Mutating an antibody Fv against an ADF-H domain-containing protein

The target was an ADF-H domain-containing protein from Eurotiomycetidae: MLTPSSTRLIPGYTHSPPETKEQLRKFRLTTSRAKDAQARIYIIDAKNQEIRAQDDEVYTNMEDLADDLPESSPRFILLSHPLTLGDGRVSVPYVMLYYMPVNCNPSQRMMYAGAVELMRNTAEVNRVIEVHEDEDIISIKSQLGGTD

The starting Fv, numbered sequentially along each chain, was: VH: DVQLQESGPSLVKPSQTLSLTCSVTGDSSGIYIWSWIRKFPGNRLEYMGYVEKGGYINYNPSLKSRISITRDTSKNQYYLDLNSVTTEDTATYYCANLHFGYWGQGTLVTVSA VL: DIVLTQSPATLSVTPGNSVSLSCRASQSVGNYLHWYQQKSHESPRLLIKAASTLVSGIPSRFSGSGSGTDFTLSINSVETEDFGMYFCQQDNSQLITFGGGTKLEIK

This is the structural model for those sequences.
């Protein structure tokens, strides 16, 4: 059973290394100063049973992010997206996109589905939005409450 | 530890609906997917479908017209309904988490007049 | 549908000897092939995930190899508790399928 600030460790389950937790904390802290969307992709390293960043890329627009997502493999995406709400206020929601492409096989789907709560807790993010295809990513602003 | 247990009637008449419950007890905090599998006489295993805690469902296409898998997350229970059964549906039914390899003990359901 | 063909159907072995069980897929499943043991009156027990990853708590005499269409489960120095049915299962396709099984019995 996991403690509130750490991910649970059950034999054979996916875990979050300390360096991944540190990367996530740094990413969250630095996004508050950005004028554009900031997104970063995380994966499960199945061989080592651990969550890690896919690479060092930080995406600043949704079209580039969508273009780089694989057609058949899931991803976790941390997204900070500045937007203007319906009442005119500026908001910077910090969410996780759970990318589960329609062509994903059951093995990968089961692996990622089993790690969603681990990733949410590791990233300390409250809102998780499941997305399936490029259009969901490109149009994410409307799901976050933006007016444009 | 997590435990899965199947329950329901052991005898069902042809044309009726077979209804089973999978009750999940113990520490299920890392378990988000539940599958139904059946084993026919003669040791043939057949995947029937799975449901995720969040509601996503995958069905075996050969059963899609007759099967319904549902859940009650507040009770930590997962349900199988198989409509219009025939004697060919006689099998031992298991609920399982296939990713971690946890299986219930199985329940034999006989379909006969 | 991906058909998994297991051979032999029955394998007789004297305890202490080693065996290999075959599973062949009708089309590639990558490494998304898993092995189970099922003894009489018991539920299936997961042994090997993803072709070669030994599940926690499974004895090290079990191992798996292969990829694509040709997979092997090996048991070094078979013990009396190893007798029973062995199944392979793939989840690369949207339809999860199981092999027909190999019965491991005492010679």

All structures, and all judgements of whether a mutation strengthened, weakened or maintained binding, came from computation rather than measurement.

1. The first candidate carried VH S29A + Y32E in CDR-H1. The serine had no stable target contact, while the tyrosine lay against the target's helical A113, G114 and E117. The candidate ranked about level with the start, which remained the parent sequence. In a shifted pose, the glutamate kept A113 and G114 but not the like-charged E117, suggesting that the aromatic ring was dispensable.

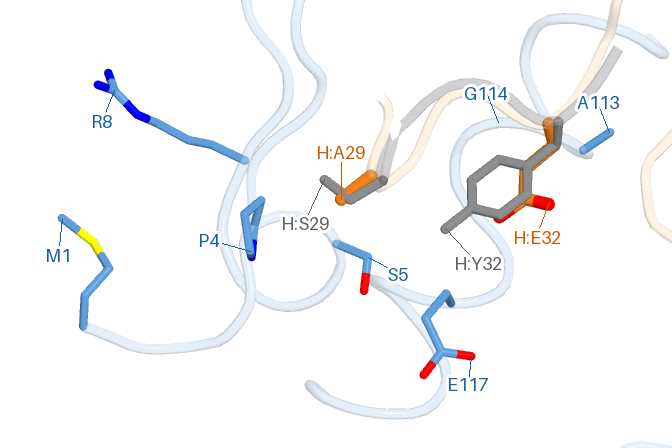
VH S29A + Y32E near target A113, G114 and E117, with old side chains gray, new ones orange and target residues blue. Each close-up shows one of several predicted models, with close polar atoms joined by dashes; only those that persist from model to model count as bonds in the text.

2. VH Y56L + VL I96V changed a CDR-H2 tyrosine resting on target R109 and a CDR-L3 isoleucine on target P106. Predicted binding was far weaker. The valine still met P106, but the leucine only grazed R109, and the pose moved. Losing a flat ring against the arginine may have been costly, although the two mutations were not separated.

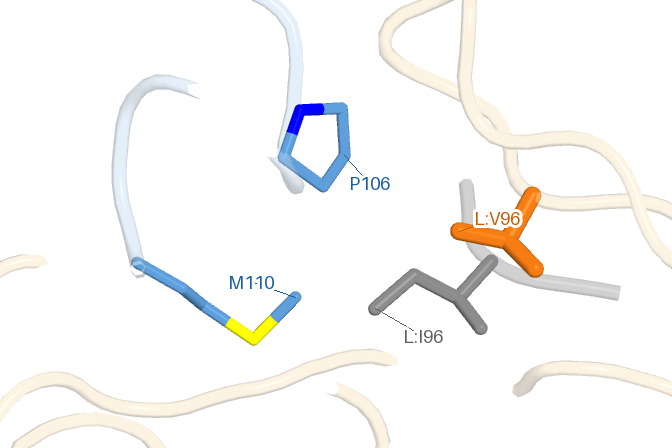
VL I96V beside target P106 and M110.

3. VH Y32M + VL Q94L + VL I96W replaced, respectively, contacts with target A113, G114 and E117, a hydrogen bond to the target C104 backbone, and packing against target P106. This candidate ranked far lower and could not be placed reliably on the target. Leucine cannot form a side-chain hydrogen bond, and tryptophan may have crowded P106, but both explanations remained conjecture.

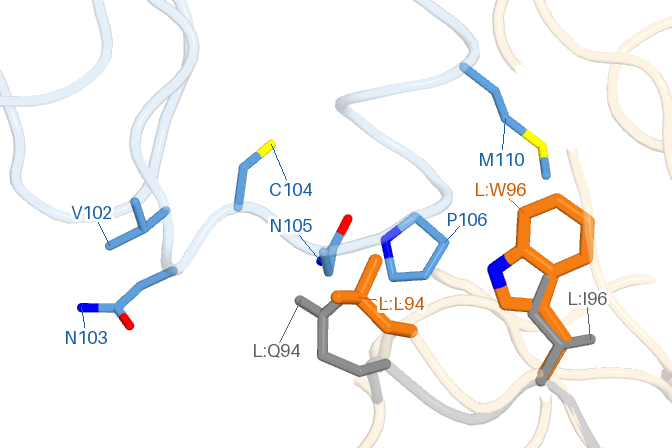
VL Q94L + I96W laid onto the parent's pose, near target C104, N105 and P106.

4. VH S35T + Y50N altered two neighbours of target M110, which the CDR-H1 serine brushed and the CDR-H2 tyrosine pressed against. The pair was predicted to bind far more weakly. No dependable pose emerged, though a small, polar asparagine would plausibly cover methionine less well than an aromatic ring.

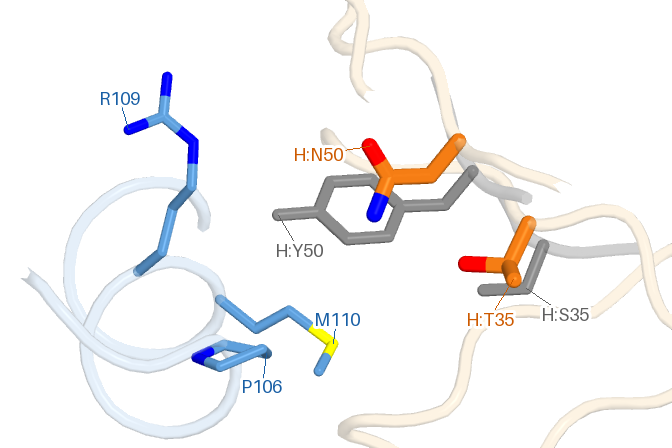
VH S35T + Y50N with target P106, R109 and M110.

5. In VL Y32Q + D91S, the original CDR-L1 tyrosine spanned target N105, S107 and Q108, and the CDR-L3 aspartate hydrogen-bonded to S107 through backbone and side chain. The ranking fell sharply. Both new residues bonded to S107, but the glutamine missed N105 and Q108, and VH H99 lost target M110. Extra hydrogen bonds apparently could not replace the ring's broad coverage.

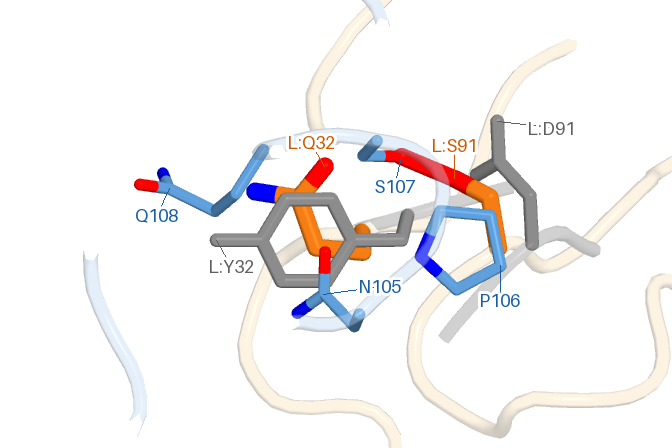
VL Y32Q + D91S around target N105, S107 and Q108.

6. VH G30M + F100G enlarged a CDR-H1 glycine that skimmed target Y13 and G114, and removed a CDR-H3 ring lying on Y13. Predicted to bind more tightly, this candidate became the parent sequence. The pose shifted, and the methionine reached the hydrophobic target residues I10 and L118. VH I31 now contacted Y13, while VH N97 and VH Y102 hydrogen-bonded to Y13 and the target P11 backbone, respectively. The gain could have reflected the methionine's packing, room made for the target's loop by the glycine, or both.

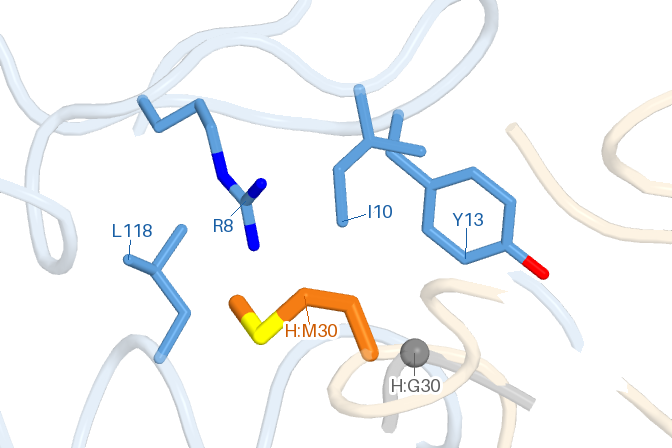
VH G30M among target I10, Y13 and L118.

7. VH H99M + VL D91T exchanged a CDR-H3 histidine touching target M111 and the aspartate bonded to target S107. The result ranked lower than the new parent sequence. Threonine preserved the S107 bonds and methionine met target M110 and M111, yet the pose changed, and the recently gained contacts of VH M30 with L118 and of VH I31 and VH N97 with Y13 disappeared. Those losses seemed to outweigh a reasonable local fit.

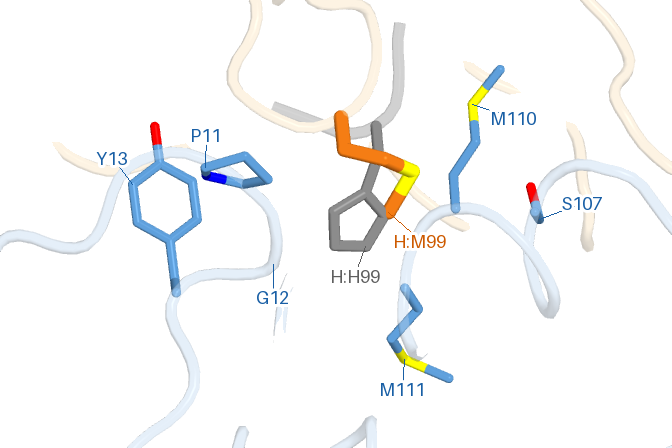
VH H99M with target Y13, M110 and M111.

8. VH I33L + Y56W concerned a CDR-H1 isoleucine against target M110 and A113, and the tyrosine on target R109. Modelled binding weakened. The tryptophan retained R109 and added target H132, but the leucine gave up A113, and VH I31 left target Y13. Isoleucine's branching may have fitted the helix better, although the bulkier ring could also have been responsible.

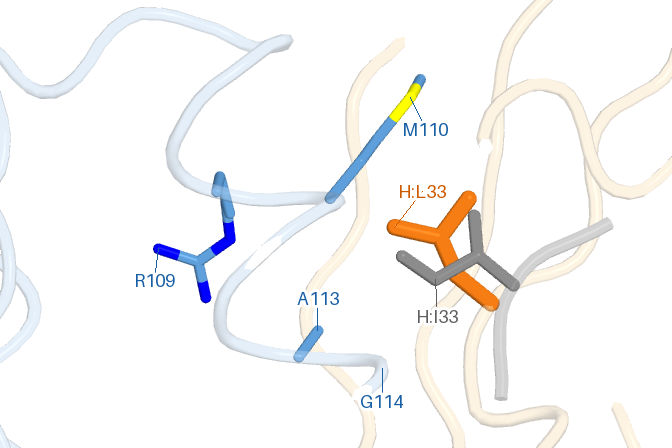
VH I33L beside target M110 and A113.

9. VH N97P + G100Q changed two CDR-H3 residues, the asparagine hydrogen-bonded to target Y13 and the glycine lightly touching target G12 and Y13. The candidate ranked far below the parent sequence. Neither new residue made more than glancing contact in the altered pose, and VH M30 lost target I10 and L118. Proline removed the hydrogen-bonding group, and both mutations probably restricted the shapes available to the loop.

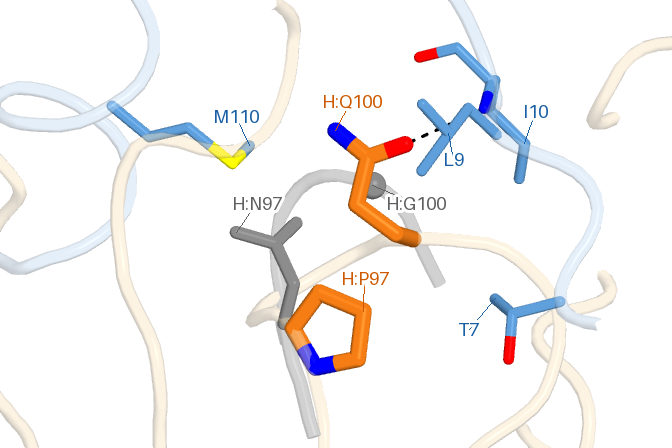
VH N97P + G100Q near target T7, L9, I10 and M110, with the parent laid onto the new pose.

10. VH Y50W + VL S93R replaced the tyrosine on target M110 and a CDR-L3 serine at the edge of target P106. This combination was predicted to bind more weakly. Tryptophan covered target P106, R109 and M110, while the new arginine stayed peripheral. However, VH L98 lost M110, and the CDR-H3 hydrogen bonds to target Y13 and P11 broke, suggesting that the larger ring was accommodated at the expense of other contacts.

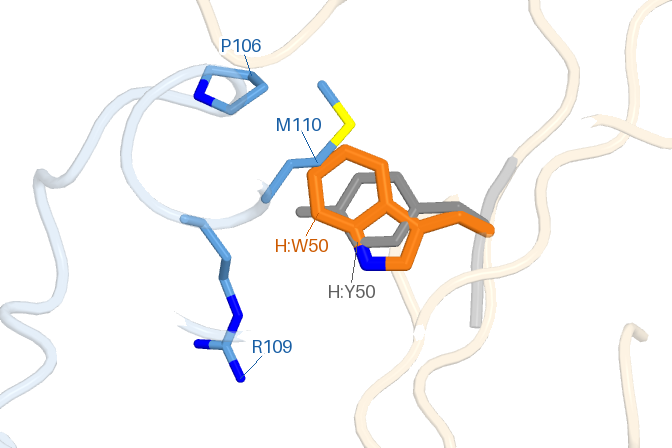
VH Y50W with target P106, R109 and M110, the parent superimposed on the new pose.

11. The next candidate combined VH Y32S + VH E52L + VL V55I. In the parent sequence, the tyrosine hydrogen-bonded to target E117, the CDR-H2 glutamate formed a salt bridge with target R109 and touched A113, and the CDR-L2 valine had no lasting contact. The candidate ranked higher, and all three mutations were carried forward. With the pose shifted, the serine only brushed target A113 and G114, the leucine lay against R109 and A113, and the isoleucine engaged target L9 and P11. VH M30 moved from target I10 and L118 to G12. Nonpolar packing on the helix and loop appeared to more than repay the lost polar bonds, though no single mutation could be credited.

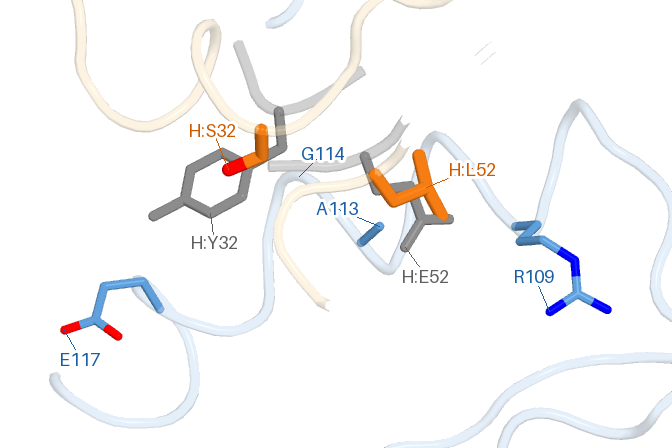
VH Y32S + E52L near target R109, A113, G114 and E117.

12. VH S32A + VL T53P changed the serine skimming target A113 and G114 and a CDR-L2 threonine resting on target L9. Predicted binding tightened, making this the parent sequence. Both positions kept their partners, while VH S29 gained G114 and VH M30 lost target G12. The contacts did little to explain the gain; proline may have steadied CDR-L2 against L9.

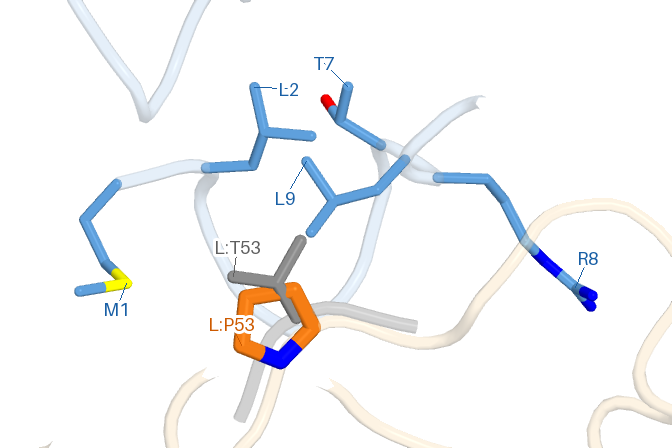
VL T53P beside target T7, R8 and L9.

13. VL Y32Q + I96V revisited the tyrosine across target N105, S107 and Q108 and the isoleucine on target P106. The candidate ranked lower. Valine kept P106, and glutamine again bonded to S107 without reaching N105 or Q108. This repeated the pattern of candidate 5 and pointed to a role for the ring, although Y32Q was never tested alone.

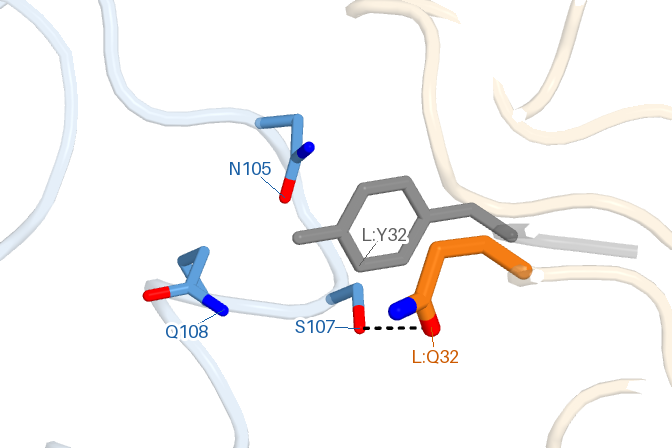
VL Y32Q with target N105, S107 and Q108.

14. VH G100F + VL P53T restored two starting residues, replacing a glycine that grazed target P11 and G12 and the proline on target L9. The double reversion was predicted to bind more weakly. Phenylalanine met target G12 and Y13, but threonine made no stable contact, and VH Y102 lost both its packing and its hydrogen bond at P11. New bonds from VH D27 to Y13 and VH H99 to G12 apparently did not compensate for releasing L9 and P11.

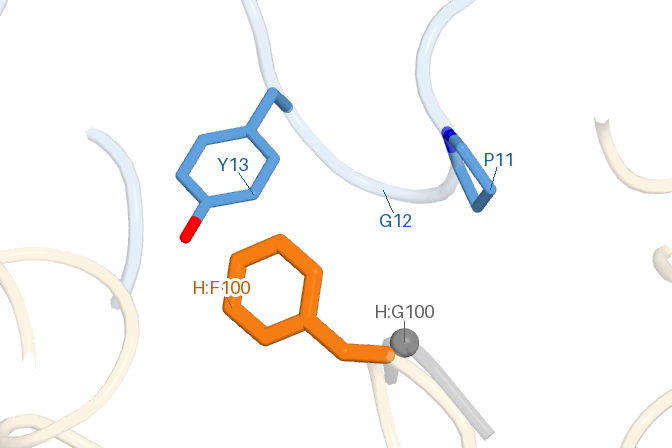
VH G100F near target P11, G12 and Y13.

15. VL N92M + I96M altered the CDR-L3 asparagine hydrogen-bonded to target N105 and the isoleucine on target P106. It ranked below the parent sequence. VL M96 kept P106 and added target M110, but VL M92 merely brushed N105 and P106, and VL Y32 lost target Q108. Depriving N105 of a polar partner was a plausible cause.

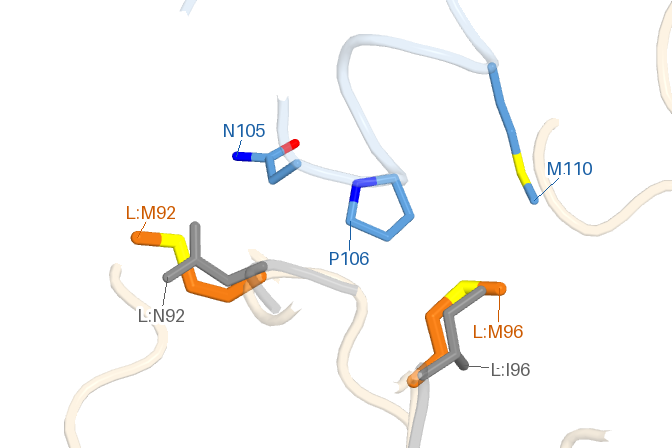
VL N92M + I96M around target N105, P106 and M110.

16. VH Y50R + VL S93N replaced the tyrosine that now covered target P106, R109 and M110, and the serine just reaching P106. Predicted binding was much weaker, and no trustworthy pose was obtained. Arginine would have put a positive charge beside R109 and stripped aromatic cover from P106 and M110, which may account for the drop.

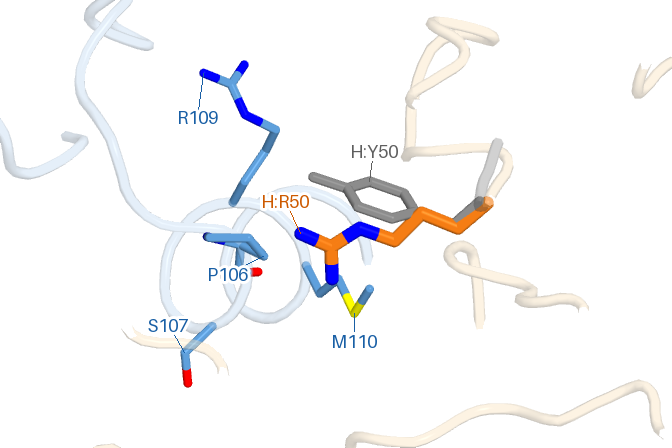
VH Y50R laid onto the parent's pose beside target P106, R109 and M110.

Candidate 12 was the best overall and ranked far higher than the start. It carried VH G30M + Y32A + E52L + F100G and VL T53P + V55I, giving the sequence: VH: DVQLQESGPSLVKPSQTLSLTCSVTGDSSMIAIWSWIRKFPGNRLEYMGYVLKGGYINYNPSLKSRISITRDTSKNQYYLDLNSVTTEDTATYYCANLHGGYWGQGTLVTVSA VL: DIVLTQSPATLSVTPGNSVSLSCRASQSVGNYLHWYQQKSHESPRLLIKAASPLISGIPSRFSGSGSGTDFTLSINSVETEDFGMYFCQQDNSQLITFGGGTKLEIK

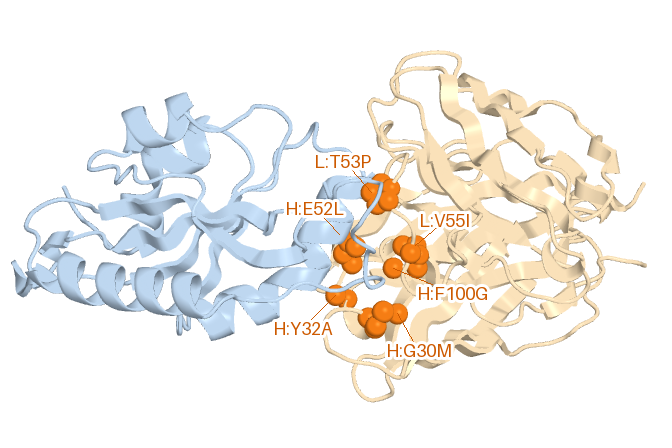
The final complex, with the target pale blue, the binder pale orange and side chains differing from the start as orange spheres.

The predictions favored a binder that held two parts of the target together. On the helix beginning at target P106, they favored aromatic and aliphatic cover: VH Y50 across P106, R109 and M110, VH L52 and VH Y56 along R109, VH I33, VH L98 and VH H99 around M110, and VL I96 on P106. The polar residues at the start of that helix were best served by the ring of VL Y32 and by hydrogen bonds from VL D91 to target S107, VL N92 to N105 and VL Q94 to the C104 backbone.

On the target's R8 to P11 loop, the preferred design placed nonpolar VL P53 and VL I55 against L9 and P11, supported by backbone hydrogen bonds from CDR-L2 and by VH Y102 on P11. It had small residues at VH 32 and VH 100 and did without the salt bridge to R109. Although mutations were always tested in combination, the predictions argued against replacing VH Y50, VH Y56, VL Y32 or VL I96, removing the polar groups of CDR-L3, and adding proline or bulk to CDR-H3. Extra local contacts generally did not help when they came with a looser modelled hold on the target's loop.